The target is a cupin domain protein from Blastopirellula.

Target sequence: MDIFNLDEVPAFTTKDSSEIRELLSHRNSAIRQQSLAEARIPIGRQTIAHYHKKTEEIYYITQGTAEMKIDGEVQSVTVGDAIAIPPGATHQITNTGAVELRLLCCCAPPYEDHDTVLLED

Starting nanobody, numbered sequentially along the chain: QVQLAESGGGLVQAGGSLRLSCAASGRDYTAADMGWFRQAPGKERDFVAGIDWFNGDTYYADSVKGRFTITRDNYKNTLYLQMDSLKPEDTAVYYCKGAFKSRRRSSALDVWGQGTLVTVSS

Co-folded model of the target and the binder:
């Protein structure tokens, strides 16, 4: 049985200072069609705007408040909100709150670096 | 629907203390996180301290760690900032900010108070 606790999963830090913890994927379990990770974004920071070529994504906010931008549309989101991100949609999330932003990322197909296109300006 | 009212600002000597209060009013809203920000003259608004309203976890800017303490009173729906060992560089307008959720809206409601001036003289 493939069980991983968030506290025991190693984090890696991205260029935008967010921390990513991959909980379940094809790399560490029997799951093949999706992946699950947690992202943590410091107060006042944002992810790099990006899109996925094939993968659809769900963000589920577990802590904090953020501004979510998808293809130019902007919305405030907070704990308990789920956000649908279709393939090809440019998205960026900014921690606009007063605590560390935490969210789950569900990807189908599983997250892959080569499927991700960064829009650095 | 939700209003934030700060109080407790004023003039204080360096090394002194102040306690800021922020009262949240409004019904049918649940707080998610709340915090304090400040804006010195000619500068951008900077994060000071925050608290997760649900679990009570606290966050502080490096410049205030060990000197400022954020607390909450869930019963009174009130946020506090205890400011000890004040320095002239703490002089700013202090703003309370809260994020709120209601059953009637799909997005969070970000609310700012009007601000309270803190002046620290040397």
């Amino acid at each position: 049985m493939d069980i991983f606790n968030l506290d025991e999963v190693p984090a890696f830090t991205t260029k935008d200072s967010s921390e990513i913890r991959e909980l379940l994927s094809h790399r560490n379990s029997a799951i093949r069609q999706q992946s699950l990770a947690e992202a943590r974004i410091p107060i006042g920071r944002q992810t790099i705007a990006h899109y996925h070529k094939k993968t659809e994504e769900i963000y589920y906010i577990t802590q904090g408040t953020a501004e979510m931008k998808i293809d130019g549309e902007v919305q405030s989101v907070t704990v308990g909100d789920a956000i649908a991100i279709p393939p090809g949609a440019t998205h960026q999330i900014t921690n606009t709150g007063a605590v560390e932003l935490r969210l789950l990322c569900c990807c189908a197909p599983p997250y892959e670096d080569h499927d991700t296109v960064l829009l650095e300006d | 629907q939700v209003q934030l009212a700060e109080s407790g600002g004023g003039l204080v000597q360096a090394g002194g203390s102040l306690r800021l209060s922020c009262a949240a009013s409004g019904r049918d809203y649940t707080a998610a996180d709340m915090g304090w920000f400040r804006q010195a003259p000619g500068k951008e608004r900077d994060f000071v301290a925050g608290i997760d309203w649900f679990n009570g976890d606290t966050y502080y800017a490096d410049s205030v760690k060990g000197r400022f303490t954020i607390t909450r009173d869930n019963y009174k729906n009130t946020l506090y900032l205890q400011m000890d060992s004040l320095k002239p560089e703490d002089t700013a307008v202090y703003y309370c900010k809260g994020a709120f959720k209601s059953r009637r809206r799909s997005s969070a409601l970000d609310v700012w108070g009007q601000g309270t001036l803190v002046t620290v003289s040397s």

All structures and binding effects described here are predicted rather than measured.

## Round 1: Positions 51 and 108

How does the starting nanobody, our first reference, take Ile51Pro + Ala108Val? The variant scores far below it, with no reliable binding pose. In CDR3, Ala108 originally lies along target Ser76, Val77 and Thr78, making a backbone-to-backbone hydrogen bond with Ser76. Branched valine may crowd this pairing, or proline may distort CDR2.

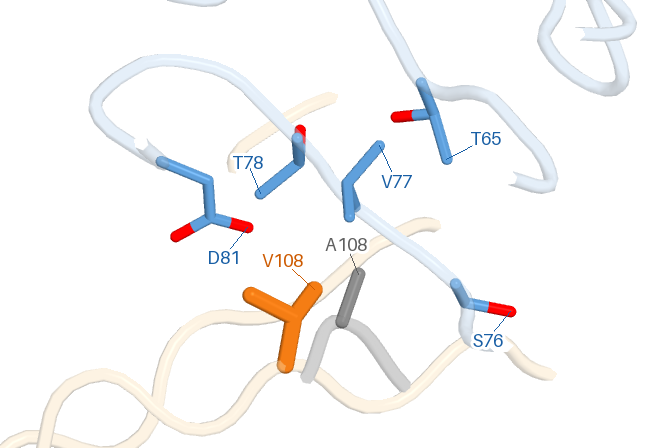
Ala108Val is overlaid on the reference pose, with the old side chain gray, the new one orange, and target Thr65, Ser76, Val77, Thr78 and Asp81 blue. Dashes in these pictures mark polar contacts in a single prediction; the discussion ignores those that don't recur across predictions.

## Round 2: Positions 50 and 101

What follows from Gly50Ala + Lys101Arg? The pair is expected to hurt badly, leaving the binder's placement uncertain. In the reference, CDR2's Gly50 grazes target Ala98 and Val99, while CDR3's Lys101 rests against target Thr78 and forms a salt bridge with Asp81. Arginine preserves the charge, so added bulk at either position may be responsible.

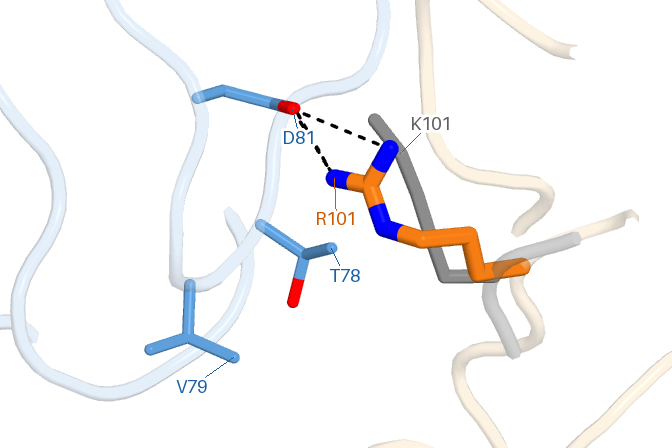
Lys101Arg appears with target Thr78, Val79 and Asp81.

## Round 3: Positions 35 and 52

Where does Gly35Tyr + Asp52Thr land? It scores far below the reference and yields no dependable complex. Gly35 in CDR1 only brushes target Ala98, as Asp52 in CDR2 does target Gln63 and Val99. Light contact need not mean spare room, and a tyrosine ring may not fit.

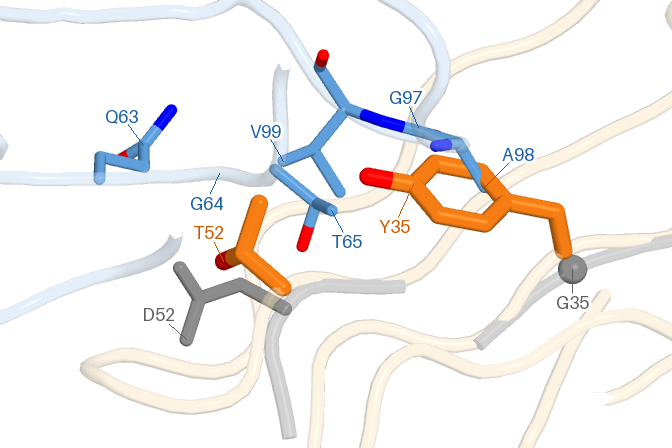
Gly35Tyr + Asp52Thr is overlaid on the reference pose beside target Gln63, Gly64, Thr65, Gly97, Ala98 and Val99.

## Round 4: Positions 32 and 101

Does Ala32Leu + Lys101Asn help or hurt? It is expected to hurt greatly, and no clear pose emerges. Short, neutral asparagine cannot reproduce lysine's salt bridge to target Asp81. Leucine also adds bulk in CDR1, where alanine skims target Thr65, Thr78 and Val79, so either substitution could be to blame.

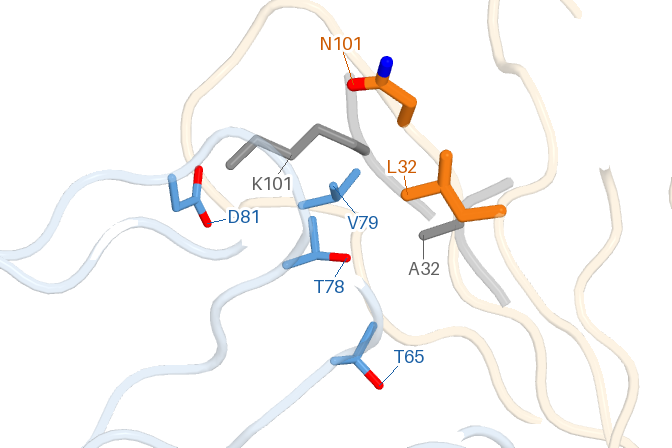
Ala32Leu + Lys101Asn is shown with target Thr65, Thr78, Val79 and Asp81.

## Round 5: Positions 50 and 107

What about Gly50Ser + Ser107Thr? It scores far below the reference, without a convincing pose. Ser107 in CDR3 has only glancing contact with target Gln75 and Ser76. Both variants that enlarge binder Gly50 fare poorly, suggesting tight space opposite target Ala98 and Val99, though neither isolates that substitution.

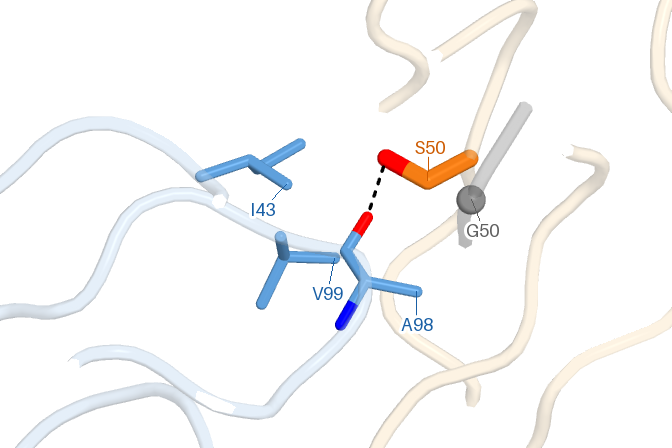
Gly50Ser appears beside target Ile43, Ala98 and Val99.

## Round 6: Positions 59 and 107

How does adding positive charge through Tyr59Lys + Ser107Arg play out? It is expected to hurt severely, and the docking becomes uncertain. Tyr59 in CDR2 lies against target Ile43, Val99 and Glu100 and hydrogen-bonds to Gln63. Flexible lysine probably replaces that ring and hydroxyl poorly, although the new arginine may contribute.

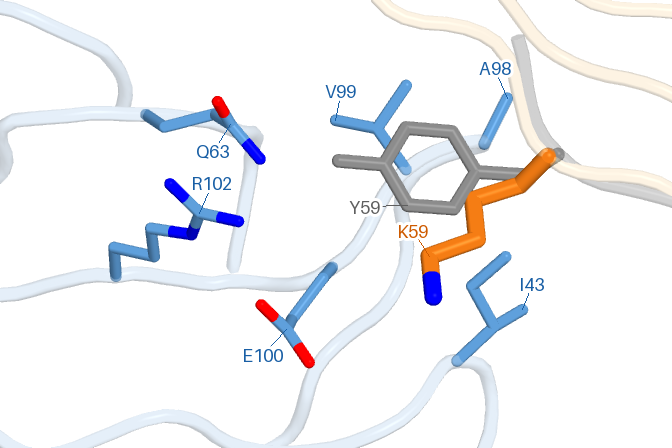
Tyr59Lys is drawn with target Ile43, Gln63, Ala98, Val99, Glu100 and Arg102.

## Round 7: Positions 33 and 59

What does Asp33Gln + Tyr59His do? The variant scores far below the reference and cannot be placed reliably. Asp33 in CDR1 hydrogen-bonds to target Thr65 and the Ala98 backbone while touching Val99. Longer glutamine may overshoot those partners, and histidine may fall short of tyrosine's.

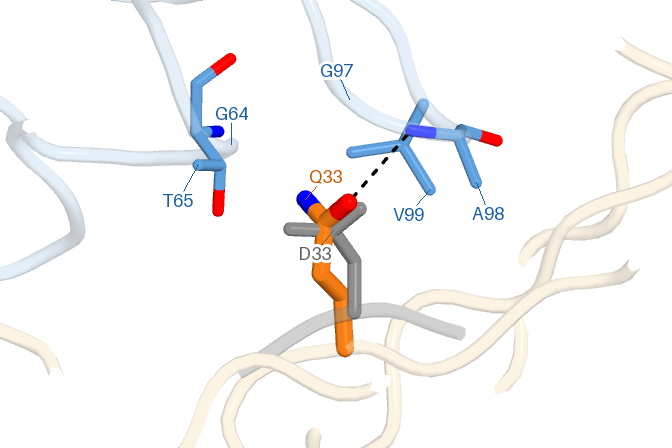
Asp33Gln is shown among target Gly64, Thr65, Gly97, Ala98 and Val99.

## Round 8: Positions 104 and 110

How does CDR3 respond to Arg104Ile + Asp110Leu? The pair scores above the reference and replaces it. Leu110 settles against target Thr65, which aspartate only grazes, while binder position 104 has no lasting contact before or after. Binder Lys101 trades its salt bridge with target Asp81 for a hydrogen bond to the Val79 backbone. Closer packing or the removal of charges may explain the gain.

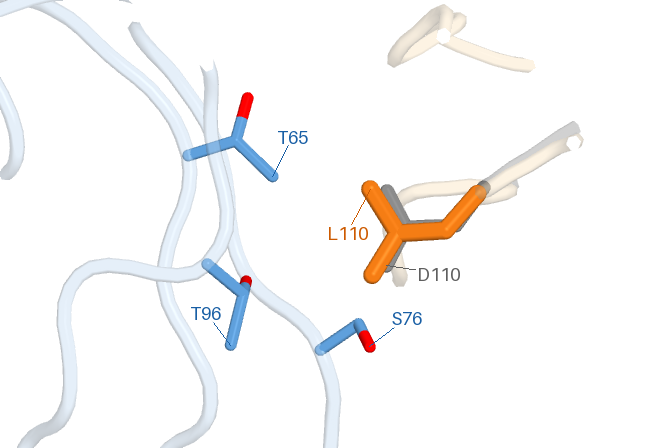
Asp110Leu appears with target Thr65, Ser76 and Thr96.

## Round 9: Positions 51 and 107

What comes of Ile51Leu + Ser107Asn? It scores about level with the reference and is not kept. Leucine, like isoleucine, merely brushes target Ala98 and Val99. Asn107 gains a hydrogen bond to target Gln75, and binder Phe54 now leans on target Val79, yet these contacts bring no clear predicted benefit.

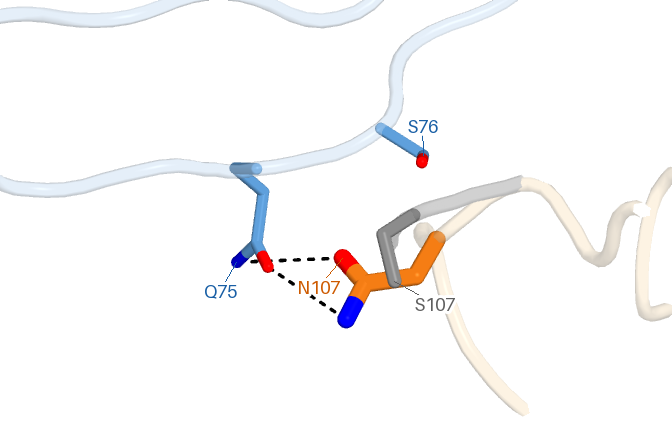
Ser107Asn is drawn beside target Gln75 and Ser76.

## Round 10: Positions 35 and 59

How does Gly35Tyr + Tyr59His fare? It is expected to hurt heavily, with no trustworthy pose. Both substitutions recur from earlier poor variants. Crowding near target Ala98 and loss of tyrosine's fit against target Ile43, Gln63, Val99 and Glu100 both remain plausible causes.

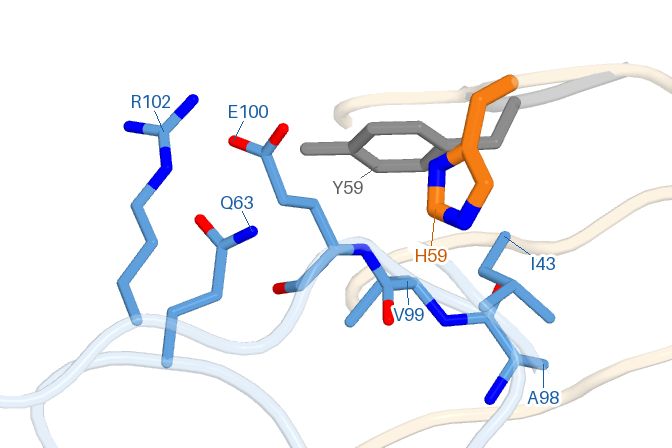
Tyr59His is overlaid on the reference pose with target Ile43, Gln63, Ala98, Val99, Glu100 and Arg102.

## Round 11: Positions 59 and 101

What is the effect of Tyr59Asn + Lys101Glu? The design scores far below the reference, its binding mode unresolved. Asparagine gives up the aromatic surface, while glutamate replaces a lysine that touches target Thr78 and Val79. Its negative charge may also repel nearby target Asp81.

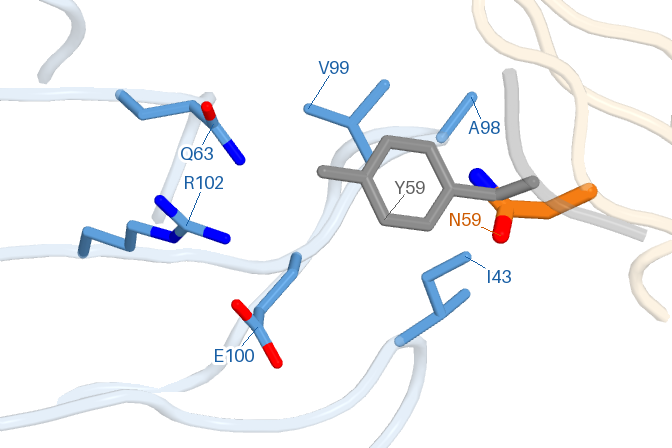
Tyr59Asn appears with target Ile43, Gln63, Ala98, Val99, Glu100 and Arg102.

## Round 12: Positions 106 and 110

Does Ser106His + Leu110Asn help or hurt? It is expected to make little difference, so the reference stands. Histidine loses serine's faint contact with target Asp81, and asparagine swaps leucine's packing against target Thr65 for a hydrogen bond to Ser76. Binder position 110 therefore seems not to require a hydrophobic residue.

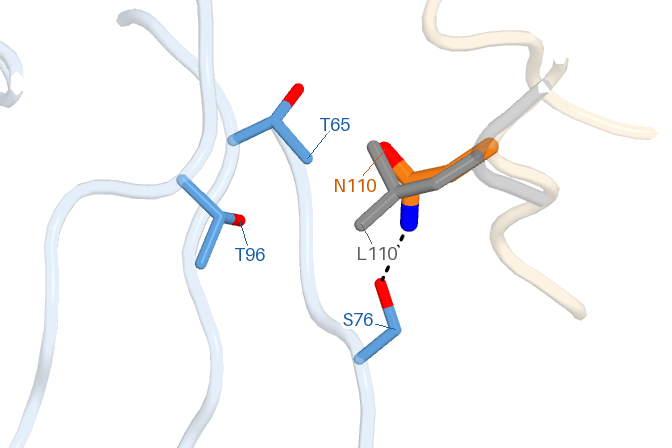
Leu110Asn is shown with target Thr65, Ser76 and Thr96.

## Round 13: Positions 54 and 109

What happens when Phe54Gly + Leu109Val trims CDR2 and CDR3? The variant scores roughly even with the reference and is set aside. Glycine loses phenylalanine's slight touch on target Val79, and neither residue at binder position 109 engages the target steadily. Both positions appear peripheral.

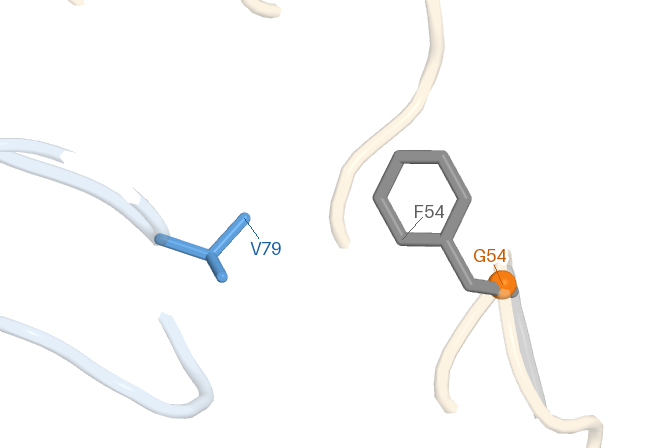
Phe54Gly is drawn beside target Val79.

## Round 14: Positions 52 and 57

How does CDR2 take Asp52Ala + Asp57Glu? The pair is expected to help and becomes the reference. Ala52 nestles against target Gln63, which aspartate hardly meets, and Glu57 forms a salt bridge with target Arg102, where Asp57 has no steady partner. Glutamate's extra methylene plausibly supplies the reach. Binder Tyr59 also gains a hydrogen bond to that arginine, and framework Phe37 meets target Ala98. Neither substitution can be credited alone.

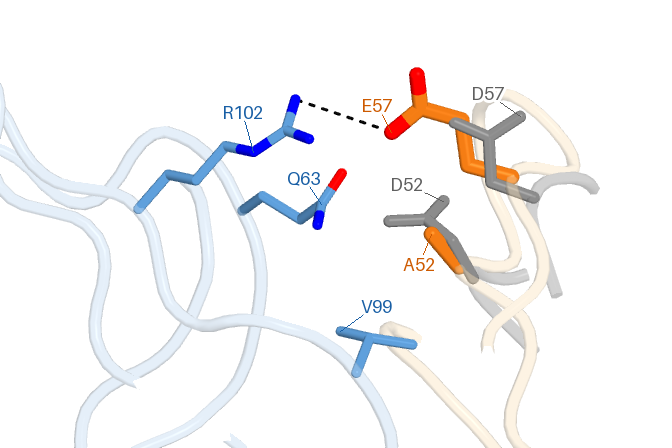
Asp52Ala + Asp57Glu appears with target Gln63, Val99 and Arg102.

## Round 15: Positions 99 and 105

Where does Ala99Gly + Arg105Thr in CDR3 leave the design? It scores above the reference and is carried forward. Glycine retains little of alanine's contact with target Thr65, and binder position 105 stays unengaged. Binder Asp33 gains contact with target Gly64, but binder Lys101 and Ala108 lose their hydrogen bonds to the backbone of target Val79 and Ser76, respectively. These contacts do not readily explain the improvement.

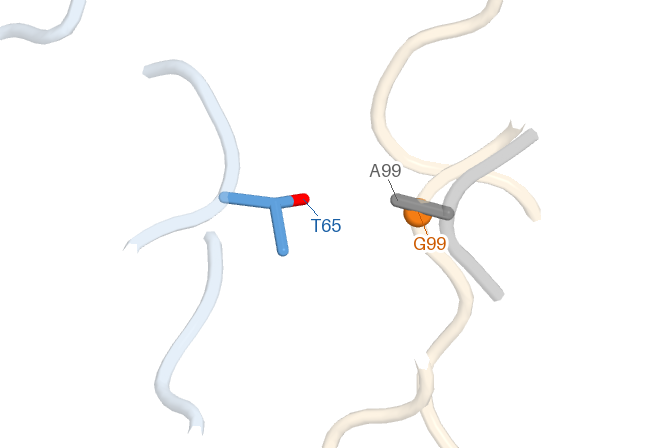
Ala99Gly is shown beside target Thr65.

## What the target favors

The best design carries Asp52Ala + Asp57Glu + Ala99Gly + Arg104Ile + Arg105Thr + Asp110Leu and scores far above the start, with a confidently modelled interface.

Final sequence: QVQLAESGGGLVQAGGSLRLSCAASGRDYTAADMGWFRQAPGKERDFVAGIAWFNGETYYADSVKGRFTITRDNYKNTLYLQMDSLKPEDTAVYYCKGGFKSRITSSALLVWGQGTLVTVSS

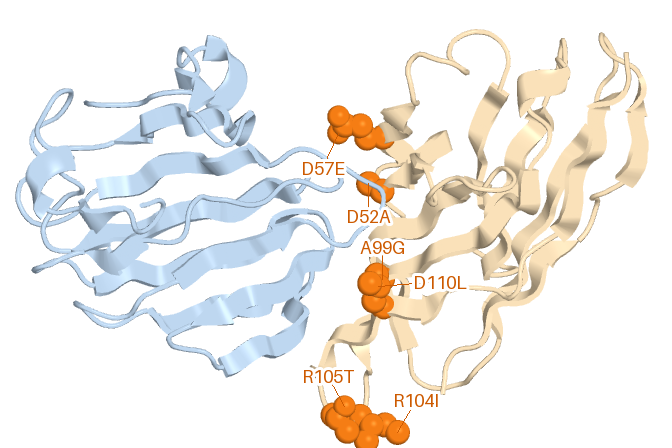
The whole final complex shows the target in pale blue and the binder in pale orange, with side chains that differ from the start as orange spheres.

The predictions favor aromatic binder residues around the target's loops: framework Phe37 and Phe47 on target Ala98, Phe47 also on target Ile43, and Tyr59 on target Val99 and Glu100, hydrogen-bonding to Gln63 and Arg102. They favor complementary charges, with binder Glu57 opposite target Arg102 and binder Lys101 opposite target Asp81, a salt bridge present again in the final model. Binder Asp33 supplies hydrogen bonds to target Thr65 and the Ala98 backbone, and binder Lys97 to the backbone of target Thr96.

Small side chains appear to suit binder position 52, against target Gln63, and position 108, along target Ser76 to Thr78. Binder Leu110 ends up against target Thr96, though asparagine also seems acceptable there.

The predictions argue against enlarging binder Gly35, Gly50 or Ala108, putting leucine at 32 or proline at 51, and replacing binder Asp33, Tyr59 or Lys101. Because every substitution comes paired with another, each of these cautions remains an inference.